# Designing a minibinder for a CpcT/CpeT chromophore lyase

The target is a CpcT/CpeT chromophore lyase from Bacteroidota. Its site combines strand residues, including isoleucine, methionine and tyrosines, with loops bearing aromatic, polar and charged side chains.

Target sequence: MFSCQNSKNKNPEISITEKPEKIDAELEELFNLMQGSFNSEKQSITDSTYFNISLHMYPVWEEKGYFLYVEQAMFAQQDKPYRQRIYKLKRLDETSFTSSIYTILNDSLWVGKWKSPKDFDSLEFEDLSLRNGCDVILVKSGENHFKGRTREYSCESTLRGASYATSEVVITADKIISWDRGFDPEGHQVWGAELGGYIFEKQSNNP

Starting 76-residue binder: MEEAKEKVKRFAKAMKNFALVNDNEDVQKFIYKKEADKLREIGVDPVEVARKILEDDEDVDEELKEVARRLIEILE

Predicted complex (target, then binder):
């Protein structure tokens, strides 16, 4: 038992690690830009090779962090979405943020629940699975303007002979542009739009 | 018929553009049935259009042929 040096362990530095709560304004901005109901109706009218897709993104567990429930469907068939996710946003470093992607066990129970986000208080953490390697890394690129992409090669895809997928996003005050593509092991694109991503325009009404 | 084949070609492109998000059989059936309705609106039997696309030995567009096969599978 040493009698010296233990006074340093009583240093107020331990109390400093419990600093007052602080607000990350850029993370708040990103989170607010991503909220709402969106669709690709305008794009689908001008280019028939894009469908009209609905995208609903709404906060859940607001006391626990920056989480969004995300529901995507053909606009005309929203009772049968093709994708349901939880996104978790957090700051990664001084300049970047991550959007981590979780799948939901028994996701049919949650269809349409973007209209009632408090219902997610009953969703158990054990029912979520992280999609490893598919994080989107975002940076602020201007006022109300963020850009993001997945890490190179890390997001697995087996669709149409792919080995990996990429996602590139642009997030602004009035739209989210999302460009998903799949590539084979040689880097040839095997699925996804070649000329640009889906353009999801934010709708003015909030449920 | 040529107009109908062009509609199916554009549809095949749309399905390729949408491929990542279409892992759901009910969603696929919905999309294909909507396309079939569009073909019927211009007076064409979607199964006949699909069969004519598949009979074209000189067309090497495999994406188009896959869509044609799928139309037949879903509608028959």
């Amino acid at each position: 038992m040493f009698s010296c040096q233990n006074s340093k362990n009583k240093n107020p530095e331990i109390s400093i690690t419990e600093k007052p709560e602080k607000i990350d304004a850029e993370l708040e901005e990103l989170f607010n830009l991503m909220q709402g109901s969106f669709n690709s109706e305008k794009q689908s009218i001008t280019d028939s090779t894009y469908f009209n897709i609905s995208l609903h993104m709404y906060p859940v567990w607001e006391e626990k962090g920056y989480f969004l429930y995300v529901e995507q469907a053909m606009f005309a068939q929203q009772d049968k979405p093709y994708r349901q996710r939880i996104y978790k946003l957090k700051r990664l470093d001084e300049t970047s943020f991550t959007s981590s992607i979780y799948t939901i066990l028994n996701d049919s129970l949650w269809v349409g629940k973007w209209k009632s986000p408090k219902d997610f208080d009953s969703l158990e953490f054990e029912d979520l699975s992280l999609r490893n390697g598919c994080d989107v890394i975002l940076v602020k690129s201007g006022e109300n303007h963020f850009k993001g992409r997945t890490r190179e090669y890390s997001c697995e895809s087996t669709l149409r002979g792919a080995s990996y997928a990429t996602s590139e996003v642009v997030i602004t005050a009035d739209k989210i542009i999302s460009w998903d593509r799949g590539f084979d092991p040689e880097g040839h694109q095997v699925w996804g739009a070649e000329l640009g991503g889906y353009i999801f325009e934010k709708q003015s009404n909030n449920p | 018929m040529e107009e109908a084949k062009e509609k199916v070609k554009r549809f095949a492109k749309a399905m390729k553009n949408f491929a990542l998000v279409n892992d759901n059989e009910d969603v696929q059936k919905f999309i294909y049935k909507k396309e079939a309705d569009k073909l019927r609106e211009i007076g064409v039997d979607p199964v006949e259009v699909a069969r004519k696309i598949l009979e074209d030995d000189e067309d090497v567009d495999e994406e188009l042929k896959e869509v044609a096969r799928r139309l037949i599978e879903i509608l028959e």

All structures and outcomes here come from computation, not experiment. Substitutions are always in the binder, and each mutant is built on and compared with the incumbent, the best design so far.

## A14G/A19V/D26E

Does A14G/A19V/D26E bind less or more avidly than the starting design?

Result: Less avidly, by prediction. Gly14, in helix 1, nearly loses alanine's contact with target Thr49 and Phe51. Val19 still meets target Trp191, and Glu26 keeps the salt bridge to target Lys80. Lost packing and glycine's flexibility may be responsible.

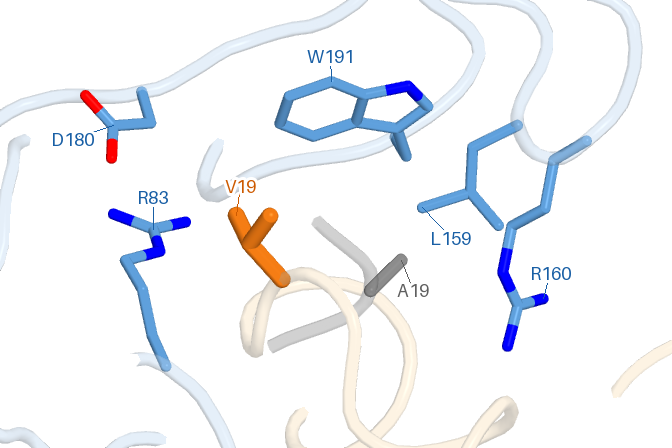
A19V near target Leu159 and Trp191, with the old side chain gray, the new one orange and target residues blue. Throughout, dashed lines are the polar contacts of just the one model drawn; some don't hold up in repeat predictions, and the text doesn't count them.

## R10K/A14L/K16L

Is R10K/A14L/K16L a gain-of-affinity change?

Result: No, predicted affinity falls sharply. Lys10 gives up arginine's bonds to target Asp47 and Ser48. Leu16 keeps a backbone hydrogen bond to target Gly192 but loses target Trp191 and Glu194. Leu14 adds contact with target Tyr50, yet binder Phe11 leaves target Phe51, suggesting that extra bulk displaces the helix.

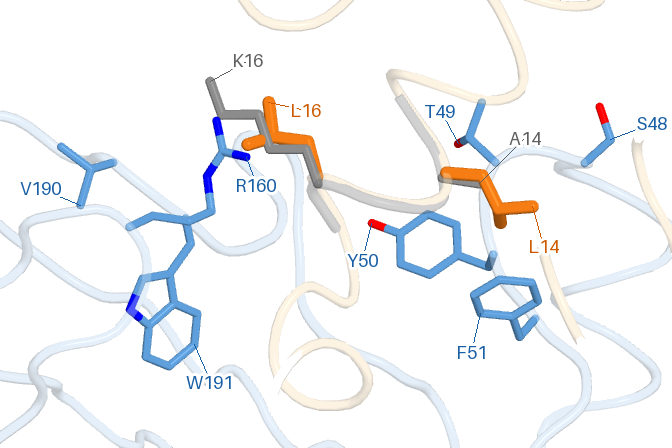
K16L and A14L near target Thr49, Phe51 and Trp191.

## F18N/A19P/D26E

Predict the outcome of F18N/A19P/D26E on complex formation.

Result: Complex formation is predicted to be favoured, and this becomes the incumbent. In the loop after helix 1, Phe18 rested on target Phe51, Ile53, Met74 and Tyr82; Asn18 instead hydrogen-bonds to Tyr82 and touches target Tyr198. Pro19 adds target Leu159 to its Trp191 contact and may stiffen the start of helix 2. Glu26 lies against target Lys80, keeping the salt bridge. Their separate contributions are unknown.

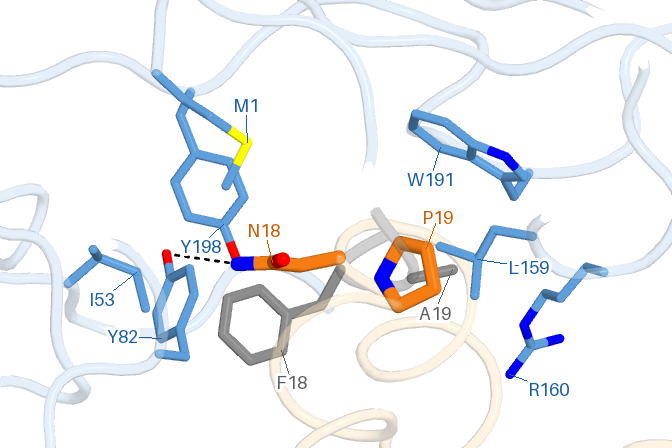
F18N and A19P near target Tyr82, Leu159, Trp191 and Tyr198.

## F11Y/A14F/K16A

What's the likely effect of F11Y/A14F/K16A?

Result: Likely a large loss in binding. No reliable complex emerges, so the new contacts are unknown. Phe11 and Ala14 previously met target Phe51, and Lys16 lay on target Trp191. Crowding at the first spot and lost packing at the second are plausible causes.

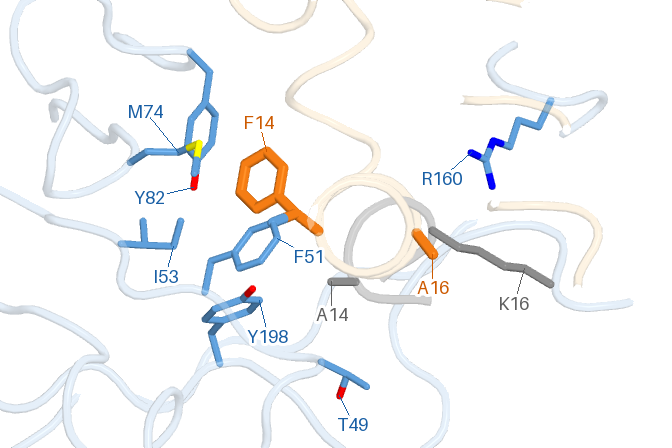
A14F and K16A with target Thr49, Phe51 and Arg160.

## A14L/N18I

Report the expected binding outcome of A14L/N18I.

Result: Likely severely impaired. Ile18 exchanges the hydrogen bond to target Tyr82 for nonpolar contact with target Phe51 and Ile53. Leu14 again reaches target Tyr50 while binder Phe11 disengages. Added hydrophobic bulk seems a poor trade here.

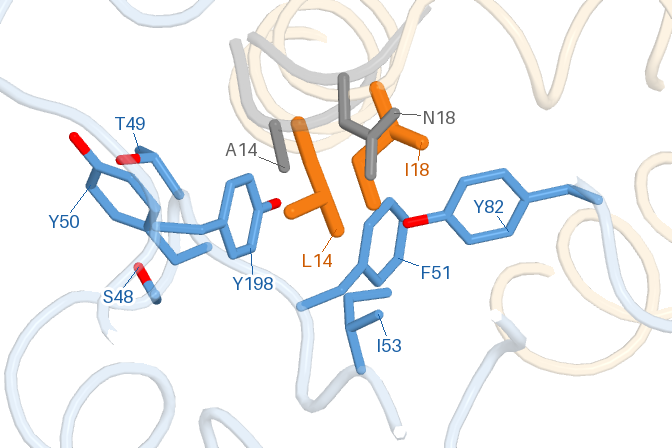
N18I and A14L near target Tyr50, Phe51, Ile53 and Tyr82.

## K13Q/L20D/V21I

Does K13Q/L20D/V21I bind less or more avidly than the incumbent?

Result: About equally avidly in the model, so the incumbent stays. Gln13 keeps target Thr49 but drops the salt bridge to target Glu194. In helix 2, Asp20 gains one to target Arg83, and Ile21 preserves valine's contacts with target Phe51 and Tyr82. The changes may offset each other or matter little.

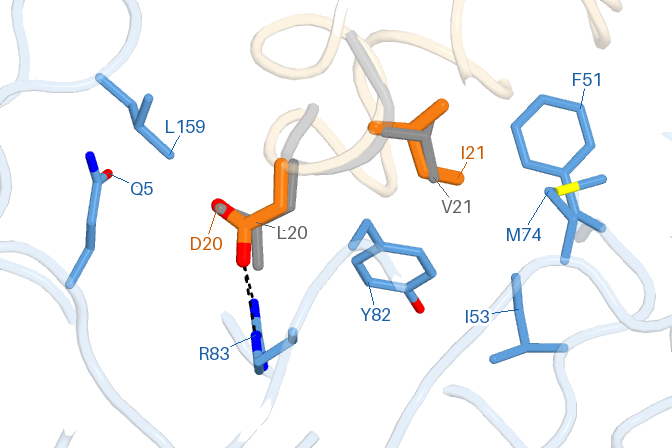
L20D and V21I near target Phe51, Tyr82 and Arg83.

## K13N/A14S/D23L

Does K13N/A14S/D23L bring a gain of affinity?

Result: No, it reduces predicted affinity. Asn13 loses the pairing with target Glu194, and position 23 only grazes the target before and after. Ser14 retains alanine's contacts, but its hydroxyl may suit target Phe51 poorly. Both asparagine and serine also tend to weaken helices.

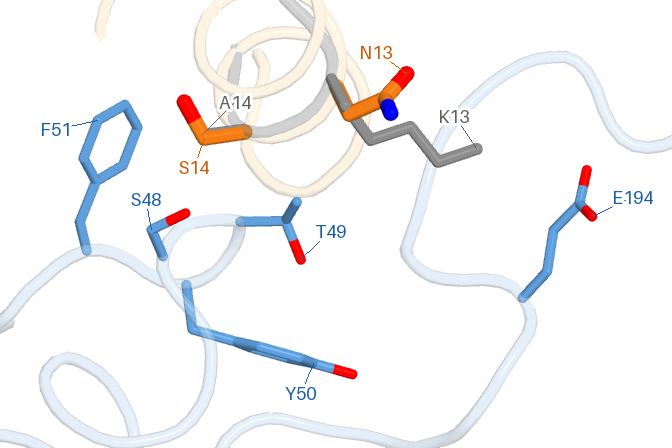
A14S and K13N near target Thr49, Phe51 and Glu194.

## K16R/N22E/E63D

Predict how K16R/N22E/E63D affects complex formation.

Result: It is predicted to be essentially unaffected, and nothing is kept. Arg16 stays on target Trp191 and adds bonds to target Glu194 and the Gln189 backbone. Glu22 gains a salt bridge to target Arg160, and Asp63 maintains one. Repulsion between Arg16 and Arg160 may cancel the gains.

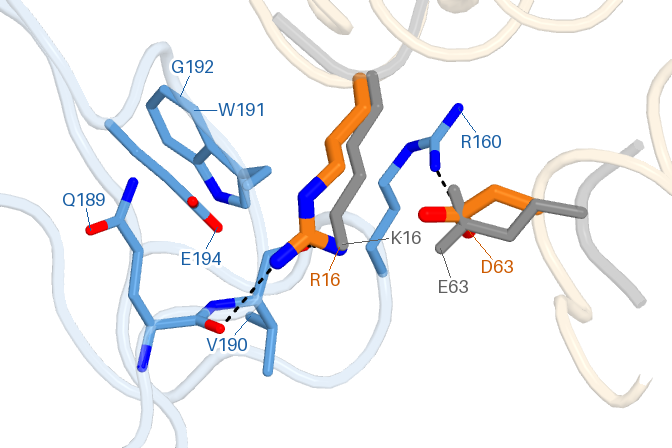
K16R and E63D near target Arg160, Gln189, Trp191 and Glu194.

## K13M/K16S/N18S

What's the likely effect of K13M/K16S/N18S?

Result: Likely a steep loss in binding. Met13 cannot form lysine's salt bridge, Ser16 loses target Trp191, and Ser18 lacks the hydrogen bond to target Tyr82. Both serines are probably too short for these roles.

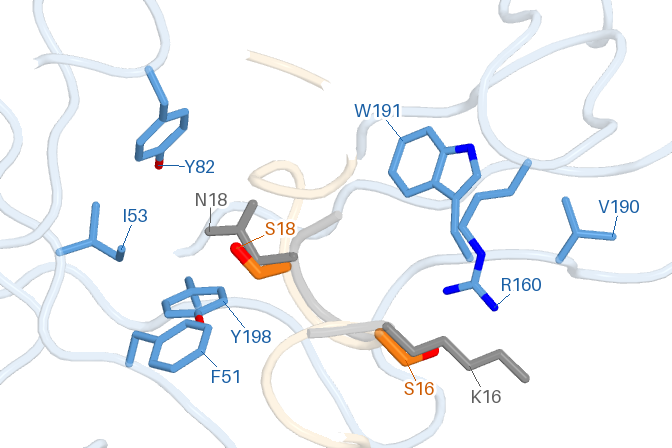
K16S and N18S near target Tyr82, Trp191 and Tyr198.

## R10V/F30L/I31V

Report the expected binding outcome of R10V/F30L/I31V.

Result: Likely comparable to the incumbent, which stays. Val10 merely touches target Ser48, without arginine's polar bonds. In helix 3, Leu30 keeps target Gln77 but loses Ala76, while Val31 keeps target Met74 but loses Phe51. The surrendered contacts appear dispensable.

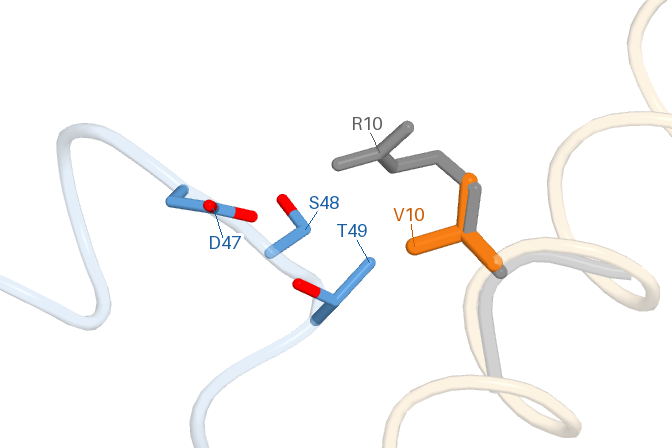
R10V beside target Asp47, Ser48 and Thr49.

## N18I/V27W

Does N18I/V27W bind less or more avidly than the incumbent?

Result: Far less avidly, by prediction. Ile18 again replaces the hydrogen bond to target Tyr82 with nonpolar packing. Trp27 reaches target Met74 and Tyr82, whereas valine met target Lys80. Binder Leu20 loses Tyr82, hinting that the larger residues unsettle helix 2.

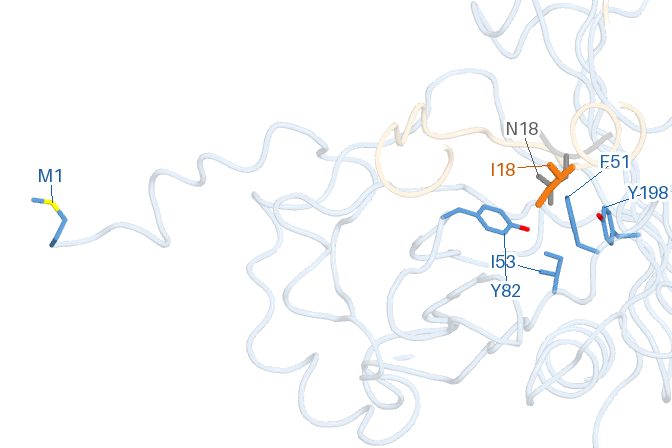
N18I near target Phe51, Ile53 and Tyr82.

## N18Y/P19F

Is N18Y/P19F a gain-of-affinity change?

Result: No, predicted affinity drops greatly. Tyr18 meets target Phe51 and gives up the bond to target Tyr82. Phe19 leaves proline's place on target Leu159 and Trp191 for Tyr82, Asp180 and Tyr198. Binder Lys16 also loses Trp191, so the rings probably force a different seating.

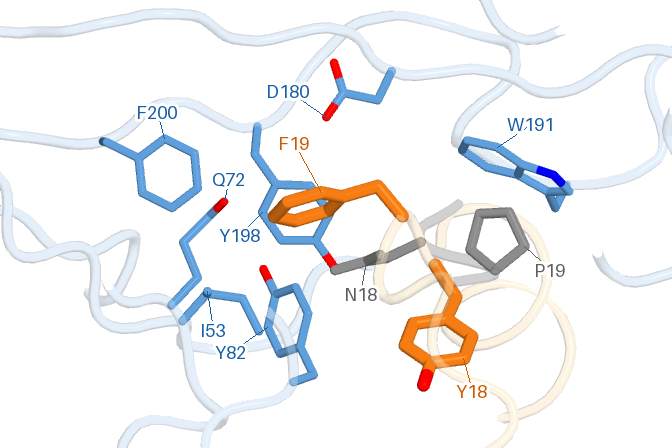
P19F and N18Y near target Tyr82, Trp191 and Tyr198, with the old binder laid onto the new pose.

## F11P/D23R

Predict the outcome of F11P/D23R on complex formation.

Result: Complex formation is predicted to be strongly disfavoured. Pro11 loses phenylalanine's contact with target Phe51, while Arg23, like aspartate, only skims the target. Binder Arg10 and Lys16 also shed contacts, consistent with proline distorting helix 1.

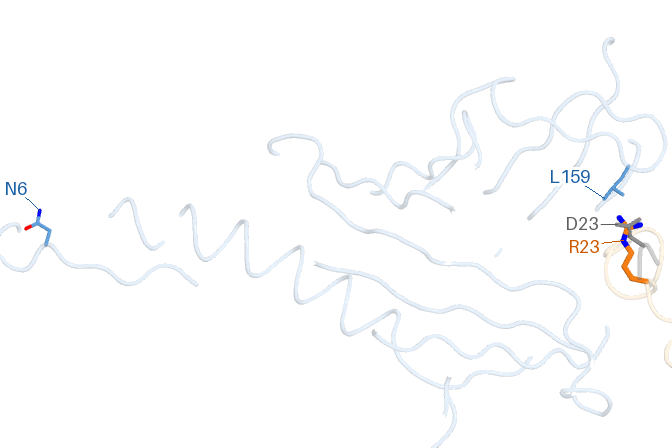
D23R with target Asn6 and Leu159.

## K13P/E63Q

What's the likely effect of K13P/E63Q?

Result: Likely a major loss in binding. The complex cannot be modelled with confidence. The substitutions remove the charges that paired with target Glu194 and Arg160, but proline within helix 1 is the stronger suspect because it interrupts backbone hydrogen bonding.

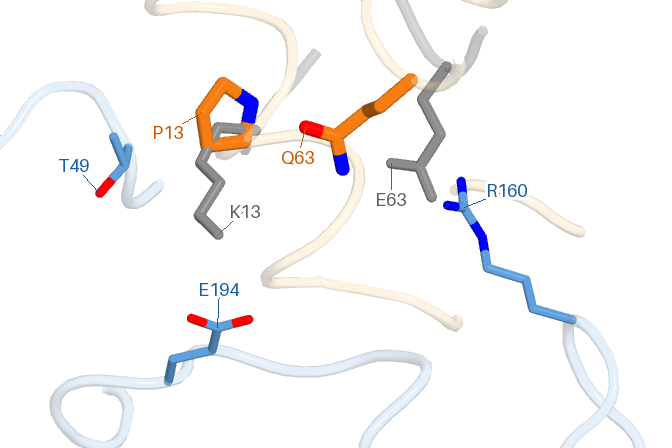
K13P and E63Q with target Thr49, Arg160 and Glu194.

## K13Q/E63N

Report the expected binding outcome of K13Q/E63N.

Result: Likely improved, and both substitutions enter the incumbent. Gln13 keeps target Thr49 without pairing with Glu194. In helix 5, Asn63 replaces the salt bridge to target Arg160 with a hydrogen bond, and binder Leu20 gains target Leu159. The contacts do not clearly explain the gain, though neutral amides may cost less to desolvate.

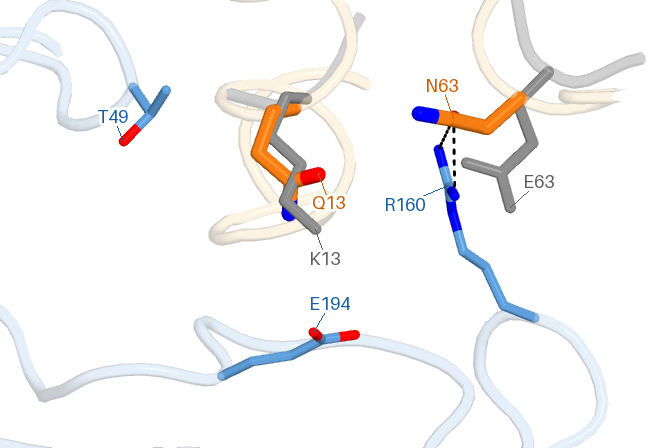
K13Q and E63N near target Thr49, Arg160 and Glu194.

## K16R/L20E

Does K16R/L20E bind less or more avidly than the new incumbent?

Result: About equally avidly, as modelled, so neither substitution is kept. Arg16 retains target Trp191 and bonds to the target Gln189 backbone, but again approaches the positive target Arg160. Glu20 trades target Leu159 for salt bridges to target Arg83 and Arg85. Gains and costs seem to balance.

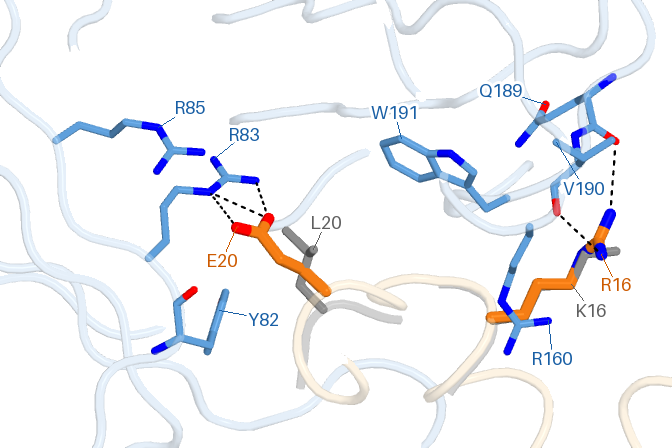
K16R and L20E near target Arg83, Arg85, Arg160 and Trp191.

## F11V/I31T

Does F11V/I31T bring a gain of affinity?

Result: No, predicted affinity declines. Val11 no longer holds target Phe51, and Thr31 keeps Phe51 but loses target Met74. Smaller or more polar side chains probably cover this hydrophobic patch less well.

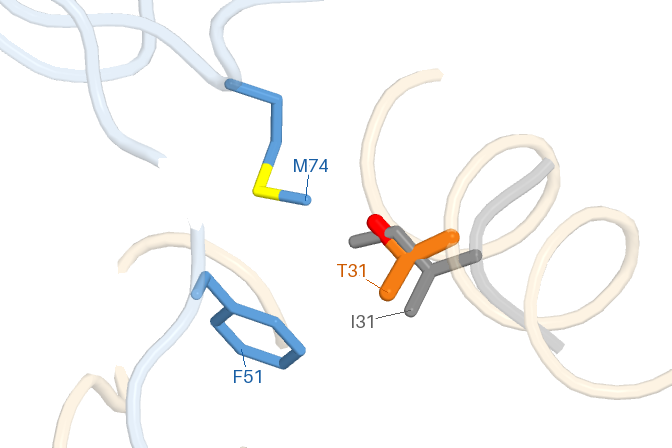
I31T beside target Phe51 and Met74.

## M15Q/P19A

Predict how M15Q/P19A affects complex formation.

Result: It is predicted to be heavily disfavoured. Gln15 still touches target Phe51, but with a polar amide replacing methionine. Ala19 keeps target Trp191 while losing proline's contacts with target Leu159 and Arg160. Poorer packing at either position, or a looser backbone, could contribute.

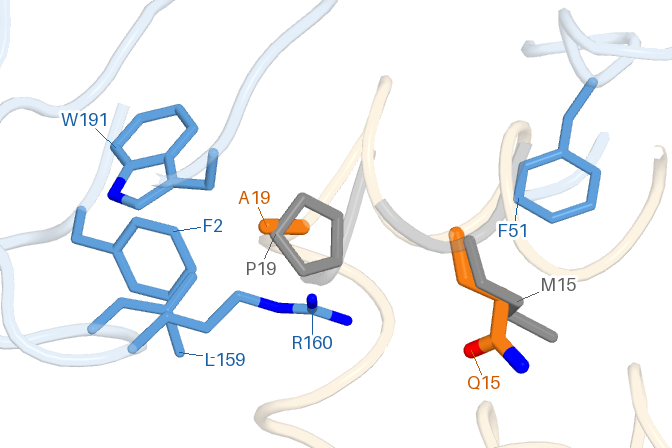
P19A and M15Q near target Phe51, Leu159, Arg160 and Trp191.

## The final design

The best design overall carries K13Q/F18N/A19P/D26E/E63N. It has a confidently modelled interface and is predicted to bind far better than the start.

Final sequence: MEEAKEKVKRFAQAMKNNPLVNDNEEVQKFIYKKEADKLREIGVDPVEVARKILEDDEDVDENLKEVARRLIEILE

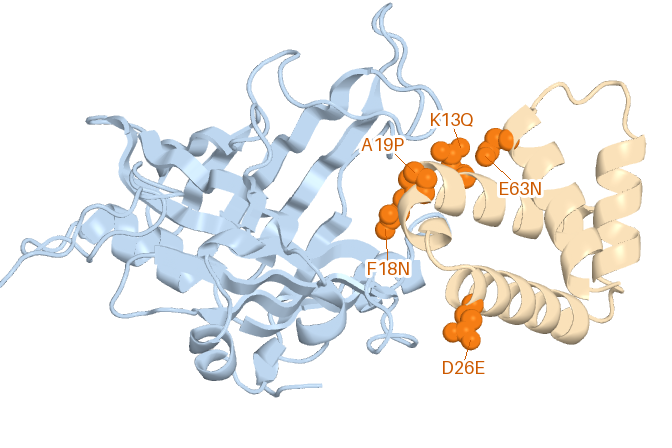
The final complex, with the target pale blue, the binder pale orange and side chains that differ from the start as orange spheres.

## What this target wants from a binder

Every mutant combines substitutions, so preferences at single positions are inferences.

The predictions favour nonpolar cover for target Phe51 and Met74, supplied by binder Phe11, Ala14, Met15, Val21 and Ile31. Position 14 fares best as alanine, with larger, smaller and polar replacements all appearing in poorer mutants.

Around the loop, they favour binder Asn18 hydrogen-bonding to target Tyr82, and Pro19 against target Leu159 and Trp191. Position 16 suits a long lysine or arginine lying on Trp191.

Elsewhere, they favour binder Gln13 on target Thr49, Asn63 at target Arg160 and an acidic residue at 26 facing target Lys80. Positions 10, 20 and 30 allow some variation, and extra salt bridges bring no evident net gain.

The predictions argue against proline inside helix 1, bulky hydrophobic residues at 14, 18 and 19, shorter side chains at 16, and thinning the nonpolar cover over target Phe51 from binder positions 11 and 15.